# Varying a nanobody against a Deferribacter NusG-like protein

The target is a NusG-like N-terminal domain-containing protein from Deferribacter.

Target sequence: MQKRWRCIYCKPKSAKIAKFHLERAGYEVFHPLFKEKKRVAGKLNEVTSELFPNYLFVRFELEDYRLVKYTRGVSKVIMGENGEPAEVPEEIILSIKNQMKDGFVVLEKSFEKGEKVYITDGPFKGFEAIFLEEIKPKDRVLILLKTISGELKVEIDESYLQAKK

Starting nanobody, numbered sequentially along the chain: QVQLVESGGGLVQAGGSLRLSCAASGFTPPNAIIWWYRQAPGKEREWVAAINLGRRIRWYADSVKGRFTISRDNAKNTVYLQMNSLKPEDTAVYYCNVFFFGPGIRLPNYWGQGTQVTVSA

A model of the two together, with the target as the first chain:
Amino acid sequence: MQKRWRCIYCKPKSAKIAKFHLERAGYEVFHPLFKEKKRVAGKLNEVTSELFPNYLFVRFELEDYRLVKYTRGVSKVIMGENGEPAEVPEEIILSIKNQMKDGFVVLEKSFEKGEKVYITDGPFKGFEAIFLEEIKPKDRVLILLKTISGELKVEIDESYLQAKK
Amino acid sequence: QVQLVESGGGLVQAGGSLRLSCAASGFTPPNAIIWWYRQAPGKEREWVAAINLGRRIRWYADSVKGRFTISRDNAKNTVYLQMNSLKPEDTAVYYCNVFFFGPGIRLPNYWGQGTQVTVSA
Repeated sequence: MQKRWRCIYCKPKSAKIAKFHLERAGYEVFHPLFKEKKRVAGKLNEVTSELFPNYLFVRFELEDYRLVKYTRGVSKVIMGENGEPAEVPEEIILSIKNQMKDGFVVLEKSFEKGEKVYITDGPFKGFEAIFLEEIKPKDRVLILLKTISGELKVEIDESYLQAKK
Repeated sequence: QVQLVESGGGLVQAGGSLRLSCAASGFTPPNAIIWWYRQAPGKEREWVAAINLGRRIRWYADSVKGRFTISRDNAKNTVYLQMNSLKPEDTAVYYCNVFFFGPGIRLPNYWGQGTQVTVSA
């Protein structure tokens, strides 16, 4: 049987442990990480984050399922509808790897606080606003909309925004 | 389980635009990846674009960078592929698929019927 990329769910805080033991057992493992900036104690810091929290990609043959499942740090092997470990299309793995620089996935550039933006969709289409911050989940943002009656903080989908040149 | 339906294809002249939709029904985990693939007659299926829903990360094949944009609508559980500056070589059936993670979740193993995009010279 050919080796296929598959996915595992790790025990809490155990992705590094699972990766270590799987690699020692001879498996190819992919743990996509990226750098992001987070405000910690009022200071903007660069931190390392998991693209898929608590998941690893592992390349293995179907007959190795039990060896992978019972490796230290592994909680579950993600299953397909056919009752076998789900396959991850290799094109997905390669596409993520192709977006990496210096070992980290390069994220699409986020707006900066105070940046002028233009609203391209939704009930505020056509308005200019000031980008304030990202809200979790990360596809929501807080903007400052200037109106005739004053300033209004609005939560909006980030996909509705475009940077004003 | 998650079901995906592609729509929005059609006939368009070169240089034109189309917006494809990938509508998901059922559970859509916050860390899912939605992909667009395309397949022209007599050619292998090729990857076009992807979006990771939880991290707002987007990927594009080199052949479509700068012309295609993948996005999502939080309110409609739908992923879009905005295709601009279309070329005859973009003619293909376009498919979407999902890859997502969750304890106990099983991934679908089949392709939908897709949506035909035809770009005339």

Every structure and binding outcome described here was computed, and none was measured.

## 1. Arg55 to Met and Pro108 to Phe

In the nanobody's CDR2, Arg55 lay against the target's Phe34 and hydrogen-bonded to its Glu50 backbone, while Pro108 in CDR3 grazed the target's Glu81. With both changed, computed binding went up, and this variant became the parent sequence.

Met55 gave up the hydrogen bond but reached the target's Leu51 and Pro53 as well as Phe34, a nonpolar patch that plausibly suits an uncharged chain. Phe108 found no stable contact. The pose also shifted, so neither change can take sole credit.

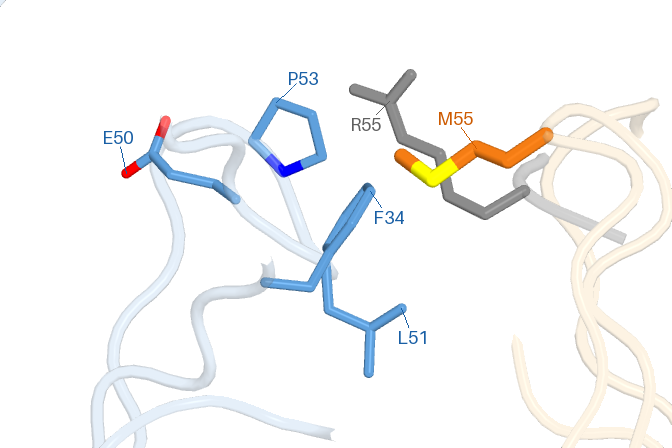
Arg55 to Met near Phe34, Glu50, Leu51 and Pro53, with the old side chain gray, the new one orange and target residues blue. Here and below, any dashes link polar atoms that lie close in one sampled model; the description keeps to bonds found in a majority of the models.

## 2. Phe101 to Leu

Phe101 in CDR3 nestled among the target's Cys7, Phe52, Tyr55 and Phe57. Leucine was predicted to weaken binding.

It touched the same four residues, but may have fitted this aromatic cluster less snugly than a flat ring. Elsewhere, the binder's Arg58 lost its salt bridge to the target's Glu108.

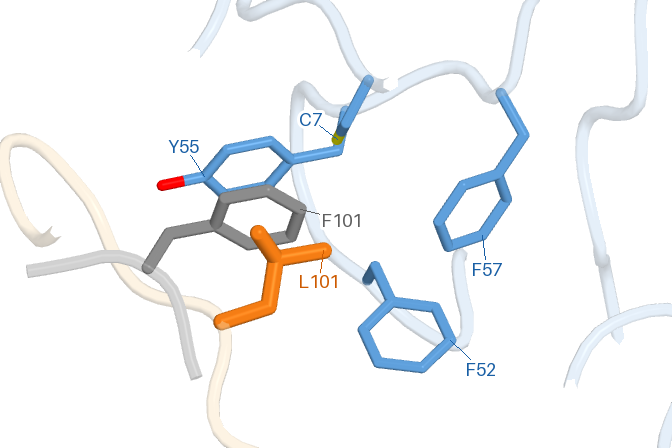
Phe101 to Leu beside the target's Cys7, Phe52, Tyr55 and Phe57.

## 3. Ile105 to Phe

Ile105, also in CDR3, rested on the target's Tyr9, Tyr55, Lys76 and Ile78. The variant was predicted to bind better and became the parent sequence.

Phe105 kept all these neighbors except Tyr55 and added a backbone-to-backbone hydrogen bond with the target's Met79. The larger ring may have seated the loop where the two backbones could pair.

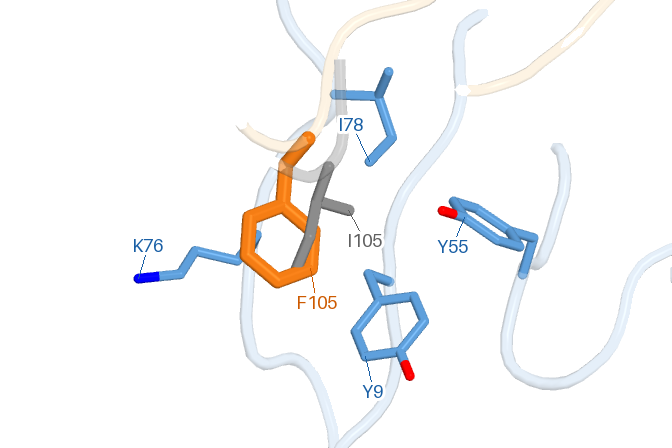
Ile105 to Phe with the target's Tyr9, Tyr55, Lys76 and Ile78.

## 4. Arg58 to Gln and Phe101 to Tyr

Arg58 in CDR2 formed salt bridges with the target's Glu108 and Glu134, along with backbone hydrogen bonds. Phe101 sat in its aromatic pocket, which now included the target's Ile78. Computed binding fell sharply.

No reliable bound arrangement emerged. Removing a charge or putting a hydroxyl in a nonpolar pocket could each be costly, and this variant could not separate them.

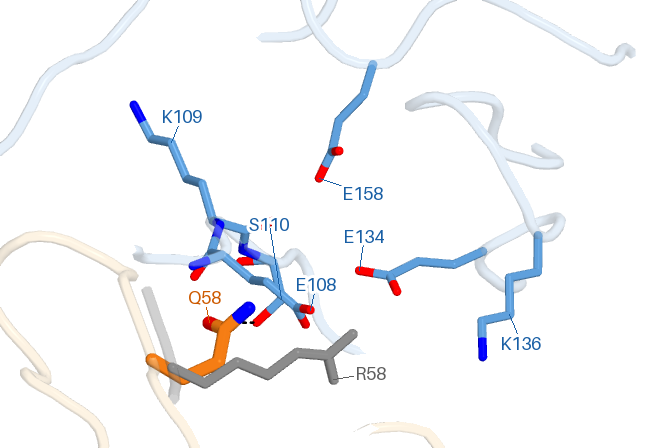
Arg58 to Gln near the target's Glu108, Lys109, Ser110 and Glu134.

## 5. Phe105 to Val

Phe105 contacted the target's Tyr9, Lys76 and Ile78 and paired with its Met79 backbone. Valine was predicted to be harmful.

It touched Tyr9, Tyr55 and Ile78 but lost Lys76 and the backbone bond. Like the original isoleucine, this smaller, branched side chain apparently positioned the loop less well.

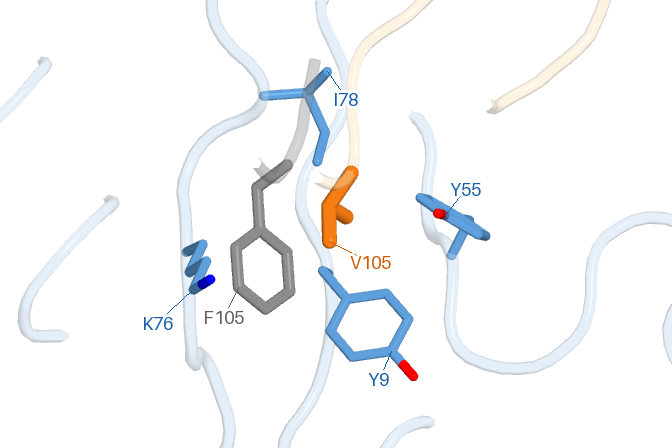
Phe105 to Val with the target's Tyr9, Tyr55, Lys76 and Ile78.

## 6. Phe101 to Leu and Phe105 to Leu

These two rings covered adjoining patches that shared the target's Ile78. With leucine at both positions, the variant was predicted to bind far worse.

Leu101 lost the target's Phe57 and Ile78. Leu105 kept its packing partners but not the bond to the target's Met79. Both patches were probably underfilled, although each change's share was unclear.

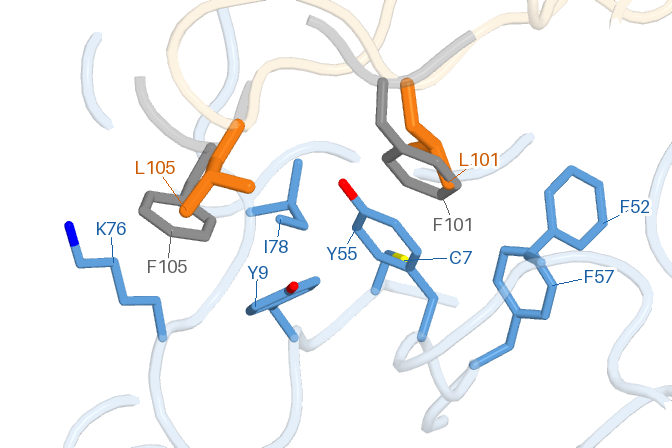
Phe101 to Leu and Phe105 to Leu around the target's Tyr9, Phe52, Phe57 and Ile78.

## 7. Phe101 to Leu, with Phe105 in place

In this parent sequence, Phe101 touched the target's Cys7, Phe52, Tyr55, Phe57 and Ile78. Leucine alone was predicted to weaken binding greatly.

Phe57 and Ile78 again dropped out of reach, so this change could suffice to explain variant 6. The penalty exceeded that in variant 2, perhaps because the ring now had more contact to lose.

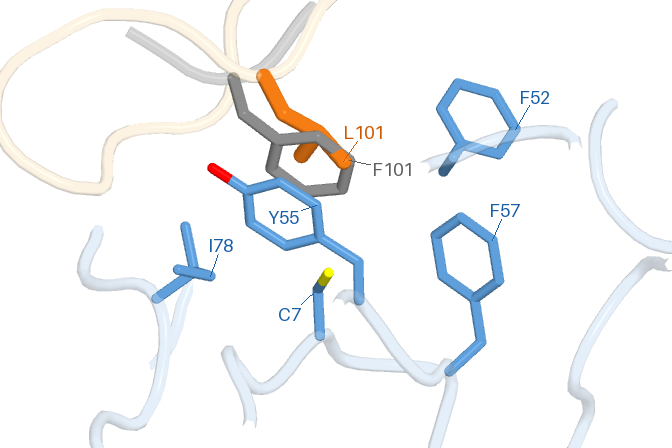
Phe101 to Leu among the target's Cys7, Phe52, Tyr55, Phe57 and Ile78.

## 8. Phe101 to Ile

Isoleucine, which branches closer to the backbone than leucine, replaced the ring in the same pocket. Computed binding went down steeply.

Only the target's Tyr55 and Ile78 remained in contact. Being hydrophobic was evidently not enough, and reach and shape seemed to matter too.

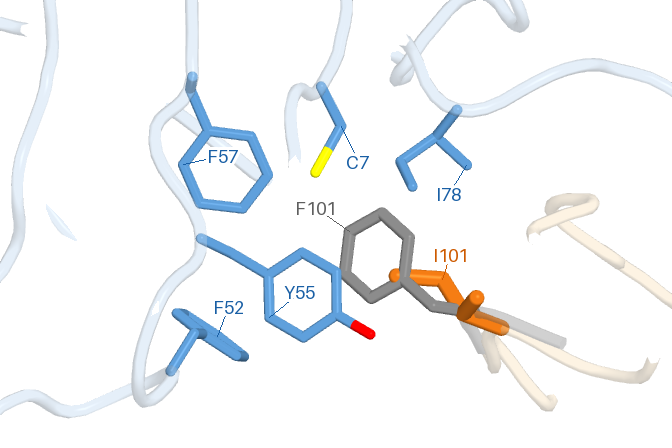
Phe101 to Ile among the target's Cys7, Phe52, Tyr55, Phe57 and Ile78.

## 9. Ile51 to Ala

The binder's Ile51, in CDR2, leaned on the target's Ser110. Trimming it to alanine was predicted to weaken binding.

Ala51 had no lasting target contact. The binder's Met55 also lost the target's Phe34 and Pro53, and its Arg56 lost a backbone bond to Ser110, suggesting that the change unsettled the surrounding loop.

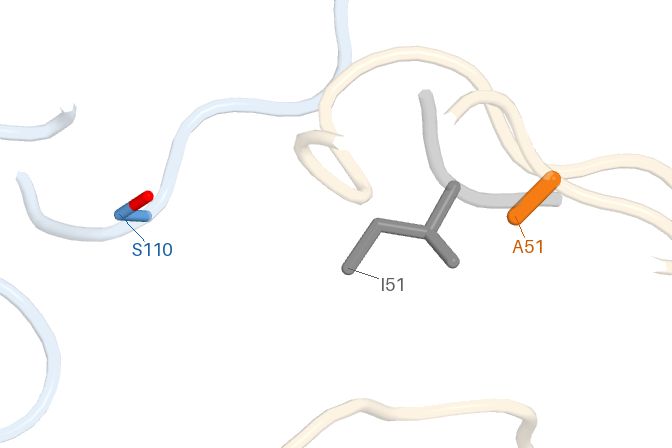
Ile51 to Ala beside the target's Ser110.

## 10. Phe101 to Tyr

This change added only a hydroxyl to the ring lodged against the target's Cys7 and aromatic cluster. It was predicted to be very harmful.

As in variant 4, no dependable pose was found, this time with the binder's Arg58 intact. The pocket probably lacked room or a hydrogen-bond partner for the hydroxyl.

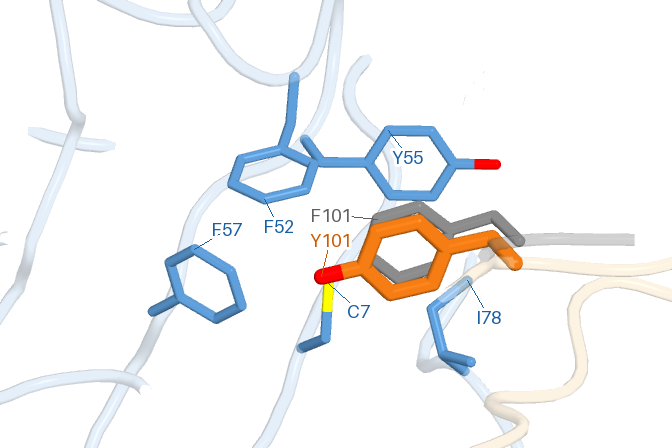
Phe101 to Tyr with the target's Cys7, Phe52, Tyr55, Phe57 and Ile78.

## 11. Ile33 to Tyr and Ile51 to Ser

Ile33 in CDR1 touched the target's Phe52, and Ile51 touched its Ser110. Together the changes were predicted to strengthen binding, and both passed into the parent sequence.

Tyr33 lay against the target's Leu51 and Phe52 and hydrogen-bonded to the Leu51 backbone, so here a tyrosine had a polar partner. Ser51 made no persistent contact. Tyr33 was the likelier contributor, since shrinking position 51 had been unfavorable before, but neither change was tested alone.

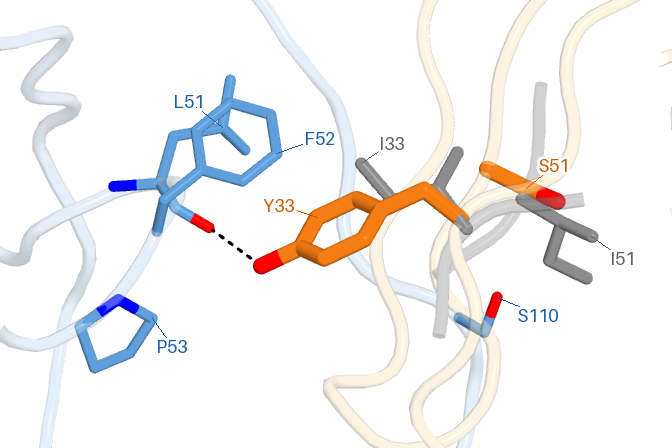
Ile33 to Tyr and Ile51 to Ser near the target's Leu51, Phe52, Pro53 and Ser110.

## 12. Asn52 to Thr and Arg106 to Tyr

Asn52 in CDR2 had no regular target partner, whereas Arg106 in CDR3 hydrogen-bonded to the target's Gly80 backbone. The variant was predicted to bind much worse.

Thr52 stayed off the target, and Tyr106 rested on its Met79 and Gly80 without the bond. The framework's Tyr37 also lost hydrogen bonds to the target's Glu91 and Ser95. Added packing may have been a poor exchange for these polar links.

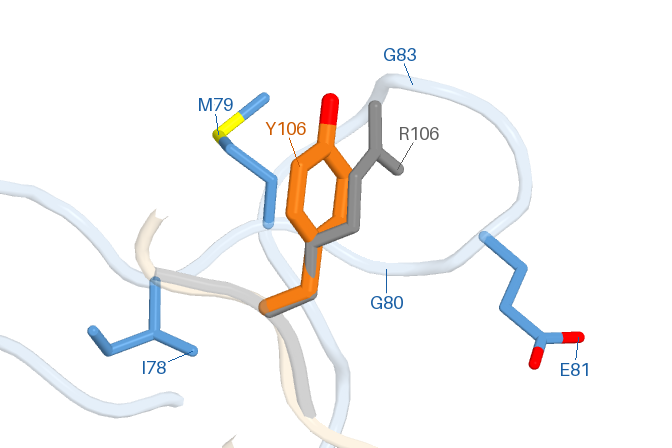
Arg106 to Tyr along the target's Ile78, Met79, Gly80 and Glu81.

## 13. Phe101 to Leu and Arg106 to Tyr

Phe101 now contacted the target's Cys7, Phe52, Tyr55 and Ile78, while Arg106 held its Gly80 backbone. Changing both brought a large drop in computed binding.

The pose moved, leaving Leu101 on Tyr55 alone and Tyr106 without the hydrogen bond. Leucine's earlier results made it a plausible cause, so little could be concluded about Tyr106.

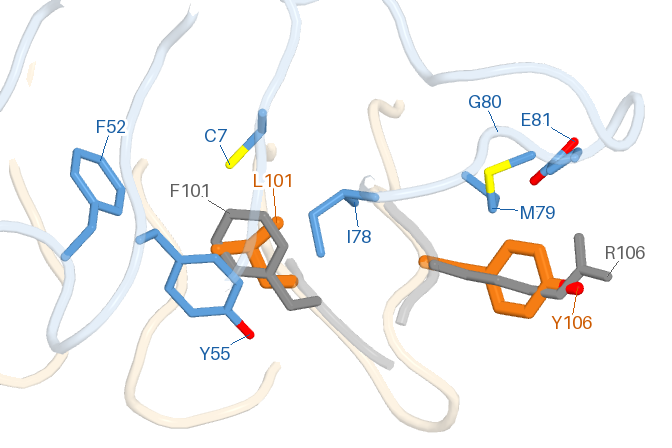
Phe101 to Leu and Arg106 to Tyr near the target's Phe52, Tyr55, Met79 and Gly80.

## 14. Leu53 to Thr and Arg106 to Tyr

Leu53 in CDR2 only brushed the target's Ser110, and Arg106 was bonded to its Gly80. This pair was predicted to weaken binding severely.

Thr53 lost that faint contact, and Tyr106 again traded the bond for packing. Suspicion fell on Tyr106, shared with variant 12, although it was never isolated.

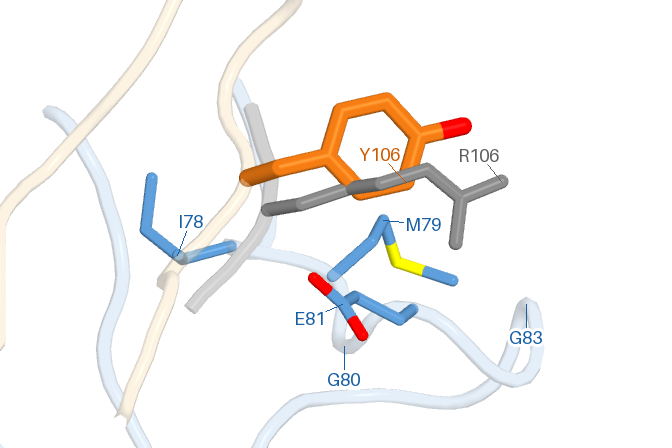
Arg106 to Tyr beside the target's Met79, Gly80, Glu81 and Gly83.

## 15. Arg106 to Ser and Leu107 to Ala

Next to Arg106 and its bond to the target's Gly80, Leu107 paired with the target's Met79 backbone and contacted its Ala86. Computed binding went far down.

Both small residues merely skimmed the surface, and both hydrogen bonds disappeared. Alanine can still make backbone bonds, so the larger side chains had probably helped hold this stretch in position.

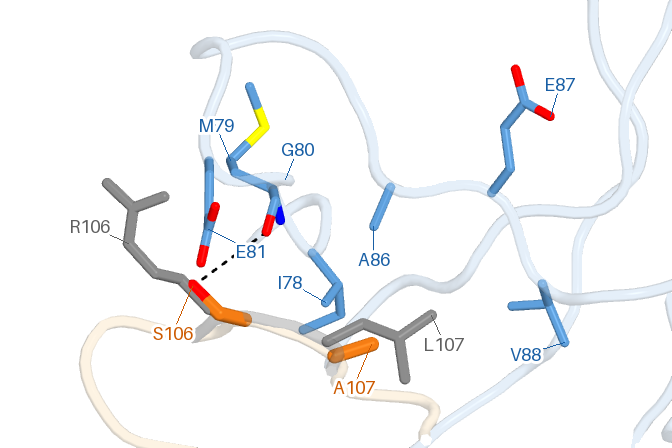
Arg106 to Ser and Leu107 to Ala near the target's Met79, Gly80 and Ala86.

## 16. Arg58 to Thr and Asn109 to Ile

Arg58 formed salt bridges with the target's Glu108 and Glu158, and Asn109 in CDR3 lightly touched its Pro89 and Ile92. The pair was predicted to be harmless but no improvement, so the parent sequence stayed.

Thr58 lost the salt bridges but kept a backbone bond with Glu108, while Ile109 settled against Pro89. Either the charge mattered little or gains offset it, including a new salt bridge from the binder's Arg72 to the target's Glu112.

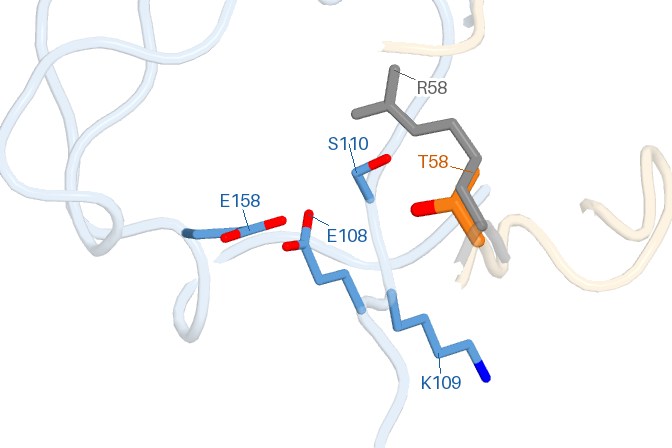
Arg58 to Thr near the target's Glu108, Lys109, Ser110 and Glu158.

## 17. Phe101 to Ile and Arg106 to Tyr

The changes replaced the ring in the target's aromatic pocket and the arginine bonded to its Gly80. Much weaker binding was predicted.

Ile101 reached only the target's Tyr55 and Ile78, as in variant 8, and Tyr106 again lacked the hydrogen bond. The underfilled pocket alone could have explained the result.

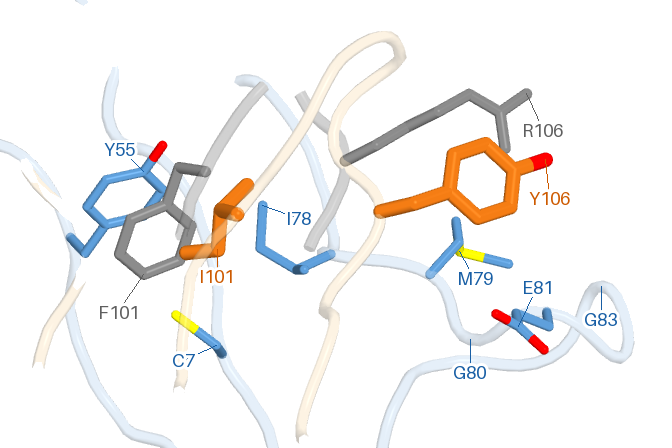
Phe101 to Ile and Arg106 to Tyr near the target's Cys7, Tyr55, Ile78 and Gly80.

## What this target wants from a binder

Variant 11 was the best overall and was predicted to bind far better than the starting nanobody, with a confidently modelled interface. It carried Tyr33, Ser51, Met55, Phe105 and Phe108.

Final sequence: QVQLVESGGGLVQAGGSLRLSCAASGFTPPNAYIWWYRQAPGKEREWVAASNLGMRIRWYADSVKGRFTISRDNAKNTVYLQMNSLKPEDTAVYYCNVFFFGPGFRLFNYWGQGTQVTVSA

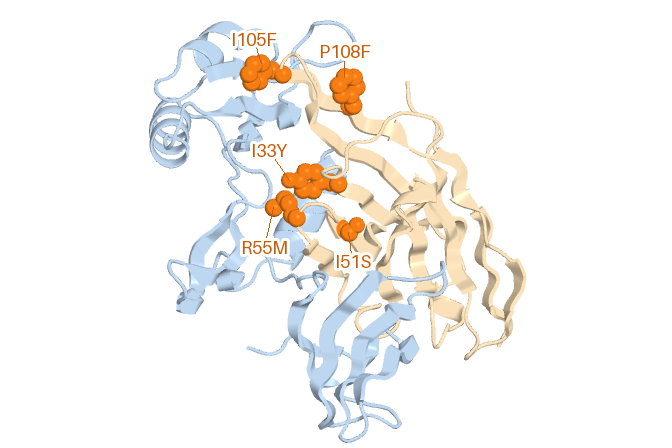
The final complex, with the target pale blue, the binder pale orange and side chains that differ from the start as orange spheres.

The predictions most clearly favored two phenylalanines in CDR3: Phe101 against the target's Cys7, Phe52 and Tyr55, and Phe105 over its Tyr9, Lys76 and Ile78. With less direct evidence, they favored keeping Arg106 and Leu107 bonded to the target's Met79–Gly80 backbone.

Changes made in pairs pointed to a nonpolar chain at binder position 55, beside the target's Phe34, and a hydrogen-bonding aromatic at 33, beside its Leu51. The binder's Trp35, Tyr37 and Trp47 covered the target's helix from Glu91 to Gln99 but were never varied. At binder position 58, the backbone bond may have mattered more than the charge.

The predictions argued against leucine, isoleucine or tyrosine at binder position 101, smaller branched residues at 105, alanine at 51, and replacements around 106 and 107 that give up hydrogen bonds to the target's backbone.